User: What surface does this antibody Fv cover on its target, a bacterial ferrous iron transporter FeoA-like domain-containing protein?

Target sequence: MKSLLEIPAHTTVKIISVSGGKGSRRILAQLGMGIGSMIKIKRNAPFAGPLLIENHGASVAIGRGVAAKIMVEEI

Starting Fv sequence: VH: EVQLVESGPGLVKPSETLSLTCTVSRFSISNEGWTWIRQPPGKGLEWIGGIADSGNAAYSSWAKSRVTISVDTSKNQFSLKLSSVTAADTAVYYCARAGELDPKGSYEFDLWGQGTLVTVSS VL: DIQMTQSPSSLSASVGDRVTITCQSIKSISSPYVGWYQQKPGKAPKLLIYEASKLHSGVPSRFSGSGSGTDFTLTISSLQPEDFATYYCAGEDRRSGTWTFGQGTKVEIK

Here is the predicted structure of the unmutated complex.
Amino acid sequence: MKSLLEIPAHTTVKIISVSGGKGSRRILAQLGMGIGSMIKIKRNAPFAGPLLIENHGASVAIGRGVAAKIMVEEI
Amino acid sequence: EVQLVESGPGLVKPSETLSLTCTVSRFSISNEGWTWIRQPPGKGLEWIGGIADSGNAAYSSWAKSRVTISVDTSKNQFSLKLSSVTAADTAVYYCARAGELDPKGSYEFDLWGQGTLVTVSS
Amino acid sequence: DIQMTQSPSSLSASVGDRVTITCQSIKSISSPYVGWYQQKPGKAPKLLIYEASKLHSGVPSRFSGSGSGTDFTLTISSLQPEDFATYYCAGEDRRSGTWTFGQGTKVEIK
Repeated sequence: MKSLLEIPAHTTVKIISVSGGKGSRRILAQLGMGIGSMIKIKRNAPFAGPLLIENHGASVAIGRGVAAKIMVEEI
Repeated sequence: EVQLVESGPGLVKPSETLSLTCTVSRFSISNEGWTWIRQPPGKGLEWIGGIADSGNAAYSSWAKSRVTISVDTSKNQFSLKLSSVTAADTAVYYCARAGELDPKGSYEFDLWGQGTLVTVSS
Repeated sequence: DIQMTQSPSSLSASVGDRVTITCQSIKSISSPYVGWYQQKPGKAPKLLIYEASKLHSGVPSRFSGSGSGTDFTLTISSLQPEDFATYYCAGEDRRSGTWTFGQGTKVEIK
């Protein structure tokens, strides 16, 4: 089980848990994601750039602070 | 072939600001990431900071309070400003590209300038 | 910032020797975020290995990388005259986006 931050681009993962505060879970819920959701990392940016993910065909940018709290399993 | 060339003053007085420019040829600076690394004489490599194509920058912990990295897309250049220099800032300064080596999203410093020595001395 | 510690800091070897250099970080680093660099005197560094184990374009097959977690290794299977140089590992802290080089390993002619 790894943090979403550690997953290479073009990898599909399942959200296993979300650690940290209620803000992280709310951000995910607003994006239609939660535990059990299957998402794909489209692009990892260098340095402090955000992660670009795909959820049900839609592209969404996630900041590193939120991504660090999302634990996933590769499929 | 893509080339990076560092330019700027080779001598800077203590307490002043070190200012360097990296000129990128045959590749658009709006792509990939761009970084500065330095090497004090006889010592190892020290990462200073970098800037992503999104405009987000990251800096080493020692650099955060003194360093600004910025991009000038019209000139295809990125720059380093390091304020309040001391003799400890004497080093060869390299600019480099943080290139995407694999579609899987790994980035590494795959292209380097030749380096420029900056001496801090009164 | 993560801390990368290389071992040894220097070594002497003969042409044809097998050379092993290690790099250890305080925190676990995923393999895609570890690289190895070679630097010859008076020259800029150049990338040898990315993603802990993948050879960069044009790098001879005598170079190999391995490791995961906190421990990473660069191996030169049969040292050549052009391999006498200083070698650096580098790792990225994905949370902050910061990078750290190891202190370097100088490989010298015996």

Expert: It covers the stretch from Arg43 to Gly49, including a loop with Pro46 and Phe47, along with Leu5 to His10 and the helical Arg64. Target residues carry no prefix, while H: and L: mark the binder's heavy and light chains, each numbered sequentially. Every structure and binding effect here is computed, not measured. Each mutant is built on the template, the best design so far, and compared with it.

User: Is the mutant with H:Glu32Gln and H:Lys104His predicted to strengthen or weaken binding?

Expert: It is predicted to strengthen it, and becomes the template. H:Gln32, like the glutamate, has no steady target contact. In CDR-H3, H:His104 keeps the lysine's backbone hydrogen bond with Ala9 but loses its packing on Pro8. These contacts don't explain the gain.

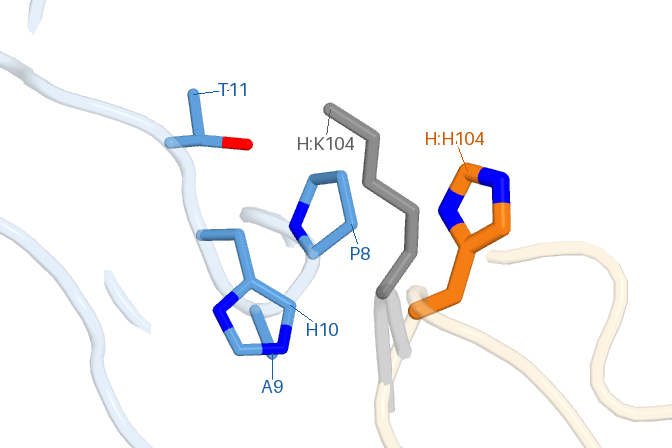
H:Lys104His beside Pro8, Ala9 and His10, with the old side chain gray, the new one orange and target residues blue. Dashes in these pictures mark polar contacts in a single prediction; only those that persist from model to model count as bonds in the text.

User: Before I order H:Ser106Ile with L:Ile29Leu, does the pair hurt binding?

Expert: No, it is predicted to help, and both swaps are kept. Neither position contacts the target steadily, before or after. Elsewhere, H:Leu101 now packs on Arg43, H:Tyr107 hydrogen-bonds to Arg64 and L:Pro32 packs on Glu6, while H:Phe109 leaves Phe47. The swaps may act indirectly, by reshaping CDR-H3 and CDR-L1.

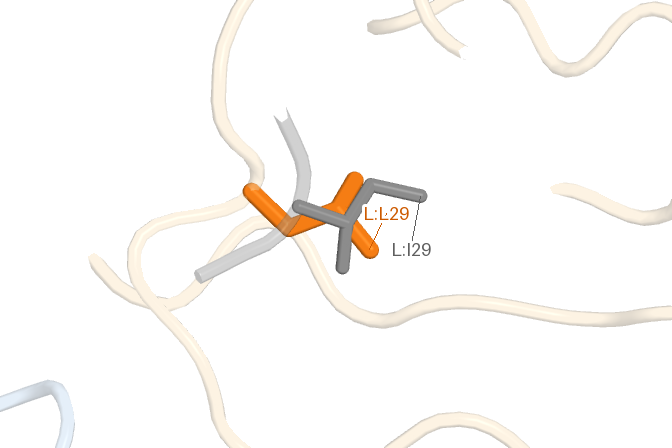
L:Ile29Leu, with no target residue near enough to draw.

User: Do L:Val34Ile and L:Ser53Thr make a stronger binder or a weaker one?

Expert: Neither; predicted binding is about equal, so the template stays. Each swap adds a methyl group, in CDR-L1 and CDR-L2 respectively, where neither old nor new residue steadily touches the target.

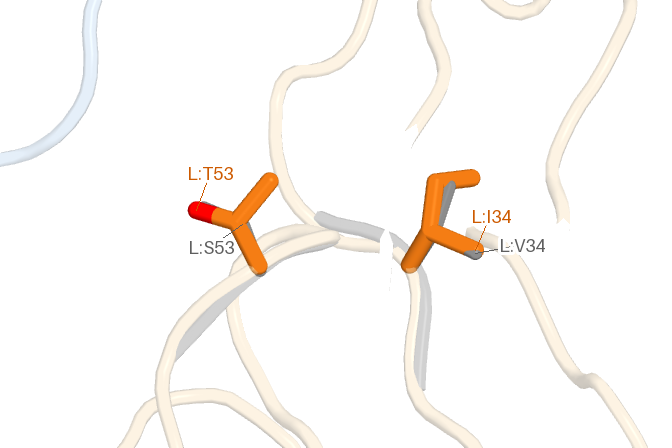
L:Val34Ile and L:Ser53Thr, with no target residue within drawing range.

User: Could H:Glu100Gly with L:Tyr33His give a tighter hold?

Expert: No, the predicted hold is far looser. H:Glu100 only grazes Arg43, and glycine loses even that. L:Tyr33 packs on Pro8 and Asn44 and hydrogen-bonds to Asn44 and the Ala9 backbone, whereas histidine makes no steady contact. The shorter ring probably cannot bridge those two stretches of the target.

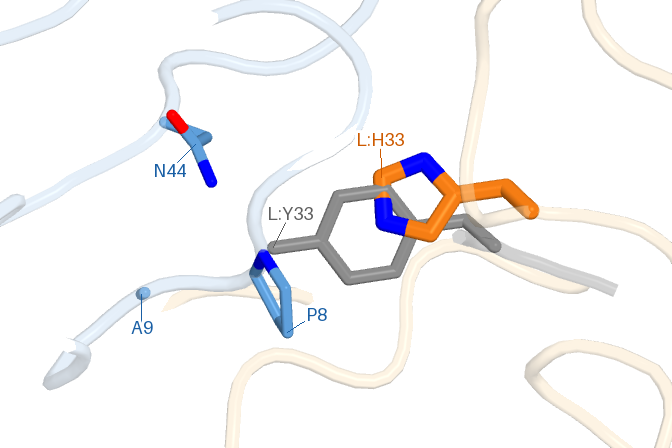
L:Tyr33His with target Pro8, Ala9 and Asn44.

User: Do H:Gly33Asp and L:Gly97Tyr strengthen or weaken binding?

Expert: They are predicted to weaken it greatly. Both glycines lightly touch the Phe47 loop. H:Asp33 adds a salt bridge with Arg43 and packs on Pro46 and Phe47, and L:Tyr97 packs on Phe47, Ala48 and Arg64. But L:Trp99 loses Phe47 and H:Ala52 loses Pro46, suggesting that the new side chains crowd an already close fit.

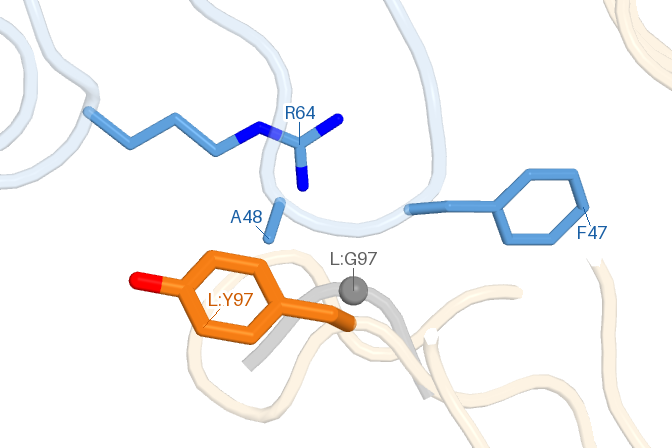
L:Gly97Tyr with target Phe47, Ala48 and Arg64.

User: Would ordering L:Tyr33Arg with L:Arg94Leu cost me any binding?

Expert: Yes, predicted binding suffers. L:Arg33 loses all the tyrosine's contacts and brings a positive charge near Arg64. In CDR-L3, L:Leu94 keeps a backbone hydrogen bond to Arg64 but gives up the arginine's packing and hydrogen bonds with Leu5 and Asn44. Removing the like charge at L:94 while adding one at L:33 probably offers little relief.

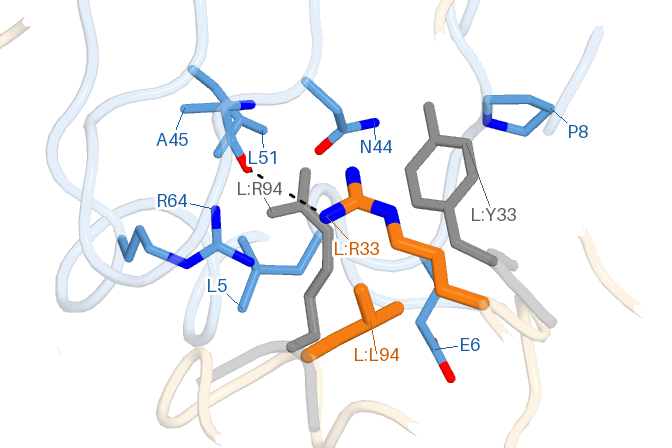
L:Arg94Leu and L:Tyr33Arg among target residues including Leu5, Pro8, Asn44 and Arg64.

User: Which describes L:Pro32Ala with L:Tyr33Arg, stronger or weaker than the template?

Expert: Weaker, by prediction. L:Pro32 packs on Glu6 and Pro8, while alanine has no steady contact, and L:Arg33 merely brushes Leu5. H:His104 picks up contacts with Pro8, Ala9 and Asn44, but these apparently cannot replace the two CDR-L1 rings.

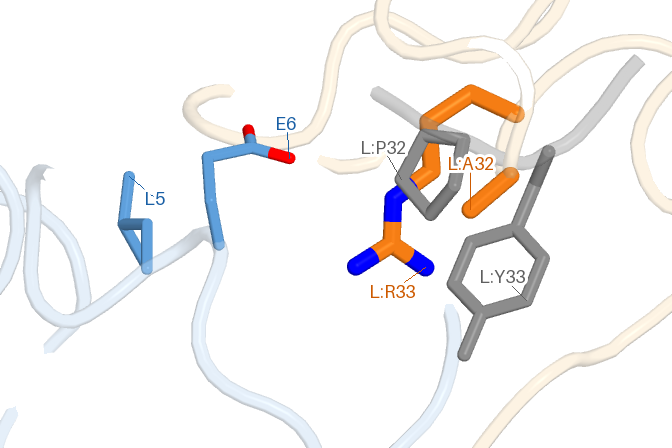
L:Tyr33Arg and L:Pro32Ala near Leu5 and Glu6, with the old binder laid onto the new pose.

User: Might H:Ala58Gly with H:Glu100Gly tighten the hold?

Expert: No, the predicted hold stays similar, and the template stands. H:Gly58 only skims Phe47, where alanine packs. H:Gly100 remains a marginal contact, while H:Leu101 moves from Arg43 to Ala45 and Pro46. Since H:Glu100Gly is tolerated here, L:Tyr33His is the likelier cause of the large loss when those two are paired.

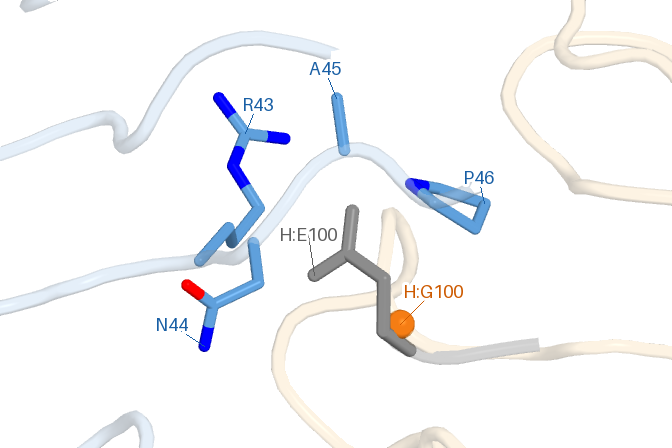
H:Glu100Gly alongside target Arg43, Asn44, Ala45 and Pro46.

User: Which way do H:Trp34Met and L:Arg94Asn move binding?

Expert: They are predicted to weaken it. H:34 just brushes Phe47 either way. L:Asn94 keeps the Leu5 contacts and adds a hydrogen bond to Arg64, but loses Asn44, and L:Trp99 comes off Phe47. Leucine also misses Asn44, so arginine's reach may be worth its charge penalty, though neither replacement is tested alone.

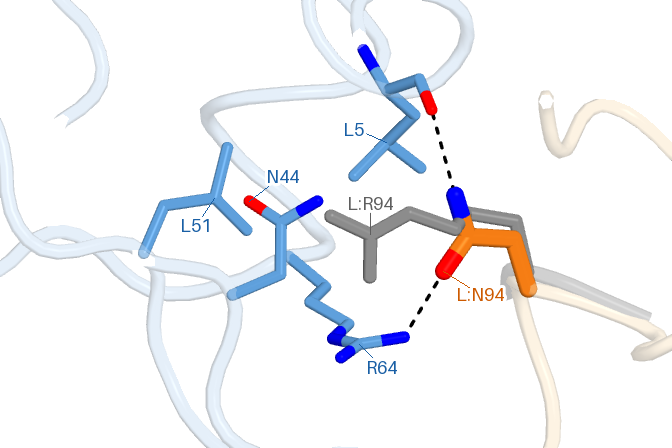
L:Arg94Asn with target Leu5, Asn44, Leu51 and Arg64.

User: If I put H:Gly33Tyr and L:Pro32Tyr on the order sheet, does binding suffer?

Expert: Yes, it is expected to. Unlike glycine, H:Tyr33 hydrogen-bonds to Arg43 and packs on Ala45, Pro46 and Phe47. L:Tyr32 keeps Pro8 but trades Glu6 for a hydrogen bond to Glu74. Meanwhile L:Tyr33 loses Pro8 and Ala9, and H:Ala52 loses Pro46, so the new rings seem to displace useful neighbors.

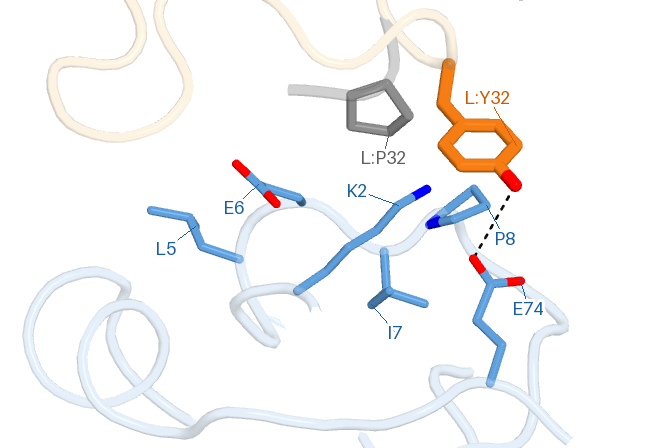
L:Pro32Tyr among target residues including Glu6, Pro8 and Glu74.

User: Is the mutant with H:Leu101Gly and L:Ser53Thr a stronger or a weaker binder?

Expert: A stronger one in the prediction, and it becomes the template. H:101 gives up packing on Arg43 and just touches Ala9. Around it, H:Glu100 gains a backbone-to-backbone hydrogen bond with Asn44, H:Pro103 packs on His10 and H:His104 packs on Arg43. Glycine's flexibility may let CDR-H3 settle closer. L:Thr53 still has no steady contact and belongs to an earlier neutral pair, so the glycine is the likelier contributor.

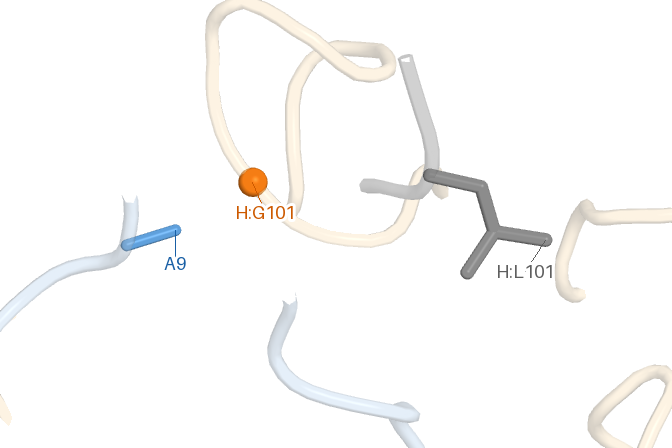
H:Leu101Gly near Ala9, with the old binder superposed on the new pose.

User: Could H:Ala57Ser with L:Glu92Ile grip the target more tightly?

Expert: No, the modelled grip is much looser. H:57 stays at the fringe of the Phe47 loop. L:Glu92 forms a salt bridge with Arg64, which isoleucine cannot, and H:Glu100 also loses its packing on Arg43 and its bond to Asn44. Leaving Arg64 without its acidic partner, close to L:Arg94, is plausibly costly.

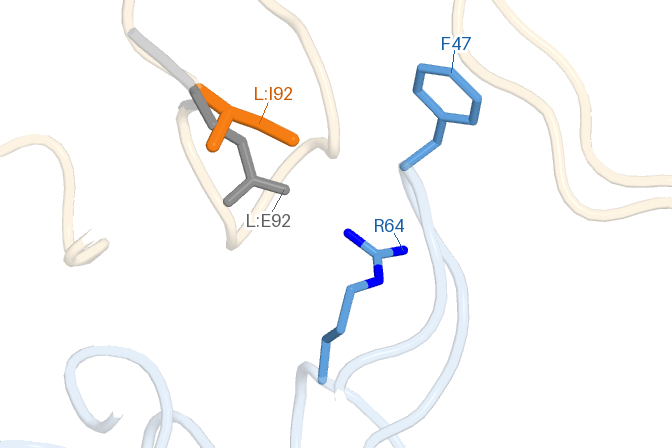
L:Glu92Ile with target Phe47 and Arg64.

User: Is binding strengthened or weakened by H:Asn56Gln with L:Pro32Tyr?

Expert: It is predicted to weaken sharply. In CDR-H2, the longer H:Gln56 packs on Ala48 as well as Gly49, but L:Tyr32 again loses proline's packing on Glu6. H:Asp53 gains a salt bridge with Arg43, while H:Glu100 and H:His104 stop packing there. The disturbed CDR-H3 may explain the drop, though either swap could cause it.

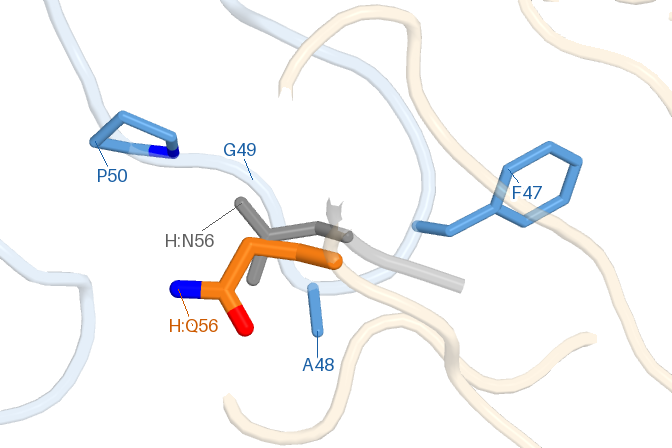
H:Asn56Gln beside target Phe47, Ala48, Gly49 and Pro50.

User: Before I order H:Thr35Val with H:Gly50Met, do they harm binding?

Expert: Yes, predicted binding suffers badly. H:Val35 loses threonine's packing on Phe47, while H:Met50 packs on the ring that glycine only grazes. The pose shifts, and H:Trp47, H:Ala52 and H:Asn56 lose their contacts with Phe47, Pro46 and Gly49 respectively. Methionine probably fills space that Phe47 needs.

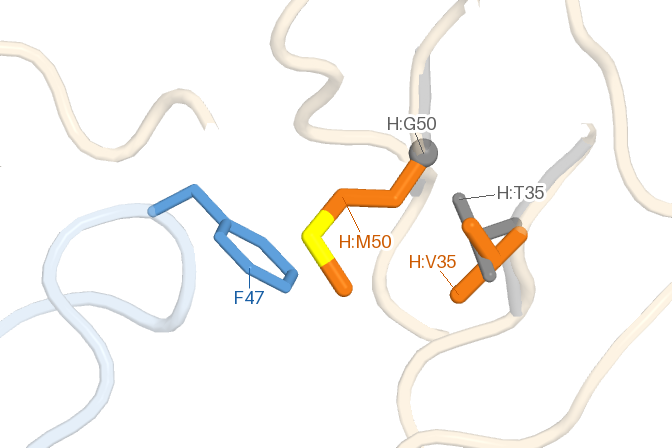
H:Gly50Met and H:Thr35Val around Phe47, with the old binder laid onto the new pose.

User: Stronger or weaker with H:Ala52Ser and H:Ala98Pro?

Expert: Far weaker, as computed. The more polar H:Ser52 loses alanine's packing on Pro46. H:Pro98 keeps Phe47 and adds Pro46, yet H:Glu100 loses its Asn44 bond and H:Pro103 leaves His10. Proline may constrain the base of CDR-H3, and serine may suit the nonpolar Pro46 poorly.

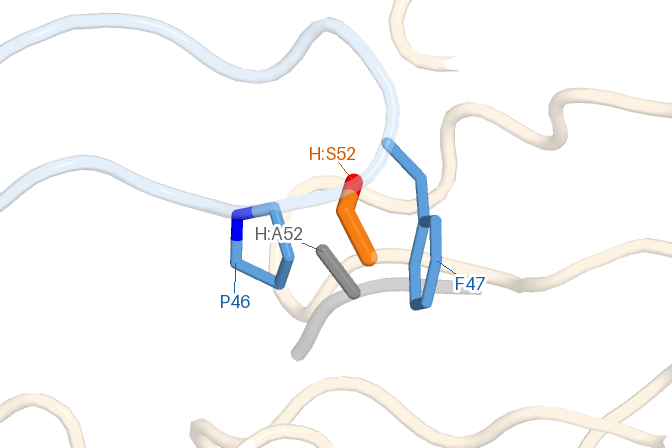
H:Ala52Ser with target Pro46 and Phe47.

User: Could H:Gly101Met and L:Trp99Met improve the hold?

Expert: No, a far looser hold is predicted. L:Met99 hardly reaches Phe47, where tryptophan's broad ring packs. H:Met101 loses glycine's light touch on Ala9, and H:Glu100 loses its salt bridge with Arg43 and its bond to Asn44. That bond is also absent with leucine at H:101, which suggests that bulk there hinders it.

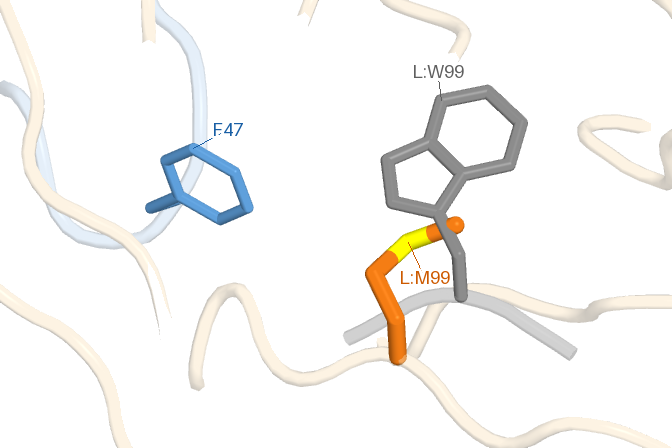
L:Trp99Met with target Phe47.

User: Do H:Gly33Leu and H:Asp102Gln raise or lower affinity?

Expert: They lower predicted affinity greatly. H:Gln102 grazes Arg43 instead of Ala9 and His10. H:Leu33 packs on Phe47, but the pose shifts and H:Thr35, H:Ala52 and H:Asn56 lose their contacts with that loop. Mutants with aspartate, tyrosine or leucine at H:33 all lose the packing of H:Ala52 on Pro46, pointing to a lack of room.

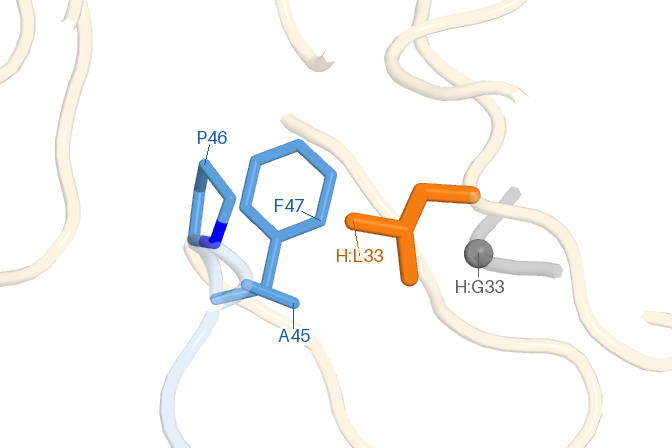
H:Gly33Leu beside target Ala45, Pro46 and Phe47.

User: Would H:Gly50Tyr with H:Ala58Ile hurt binding if I ordered it?

Expert: Yes, severely, according to the prediction. Both larger side chains pack on Phe47, but the pose shifts, H:Thr35 and H:Trp47 lose that ring, and H:Ala52 loses Pro46. As with methionine at H:50, the added bulk seems to push Phe47 out of its pocket.

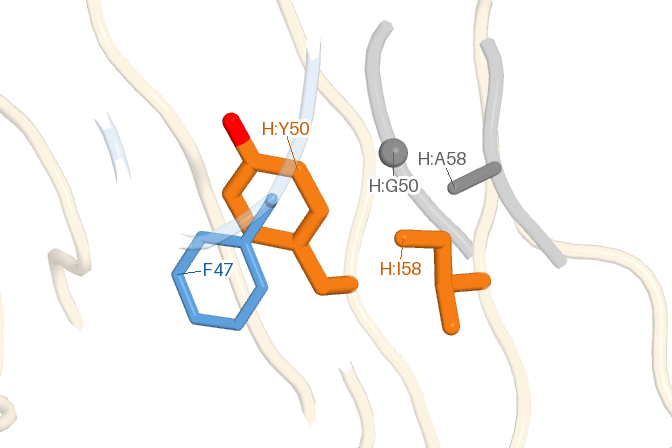
H:Ala58Ile and H:Gly50Tyr around target Phe47.

User: Which design is best overall?

Expert: The template carrying H:Glu32Gln, H:Lys104His, H:Ser106Ile, H:Leu101Gly, L:Ile29Leu and L:Ser53Thr. It is predicted to bind far better than the start, and its interface is modelled with confidence.

Its sequence: VH: EVQLVESGPGLVKPSETLSLTCTVSRFSISNQGWTWIRQPPGKGLEWIGGIADSGNAAYSSWAKSRVTISVDTSKNQFSLKLSSVTAADTAVYYCARAGEGDPHGIYEFDLWGQGTLVTVSS VL: DIQMTQSPSSLSASVGDRVTITCQSIKSLSSPYVGWYQQKPGKAPKLLIYEATKLHSGVPSRFSGSGSGTDFTLTISSLQPEDFATYYCAGEDRRSGTWTFGQGTKVEIK

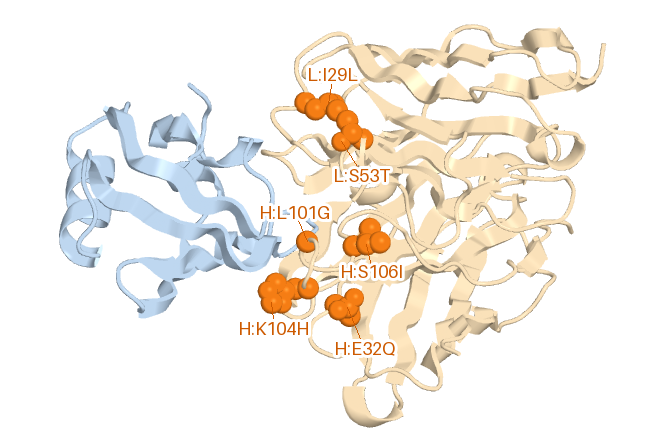
The whole final complex, with the target pale blue, the binder pale orange and side chains that differ from the start as orange spheres.

User: What does this target want from a binder?

Expert: The predictions favor an open pocket for Phe47, lined by H:Thr35, H:Trp47, H:Ala58, H:Ala98, H:Phe109 and L:Trp99, with a small nonpolar H:Ala52 against Pro46. They favor rings at L:Pro32 and L:Tyr33 over Pro8, with the tyrosine also hydrogen-bonding to Ala9 and Asn44, and a long, polar L:Arg94 spanning Leu5 and Asn44. Each target arginine gets an acidic partner: L:Glu92 for Arg64, and H:Glu100 for Arg43, apparently helped by a flexible H:Gly101.

Because the swaps come in pairs, each position's role is an inference. Still, the predictions argue against bulk at H:Gly33, H:Gly50, H:Gly101 and L:Gly97, against removing the acid at L:92, and against adding contacts that displace those already holding the Phe47 loop.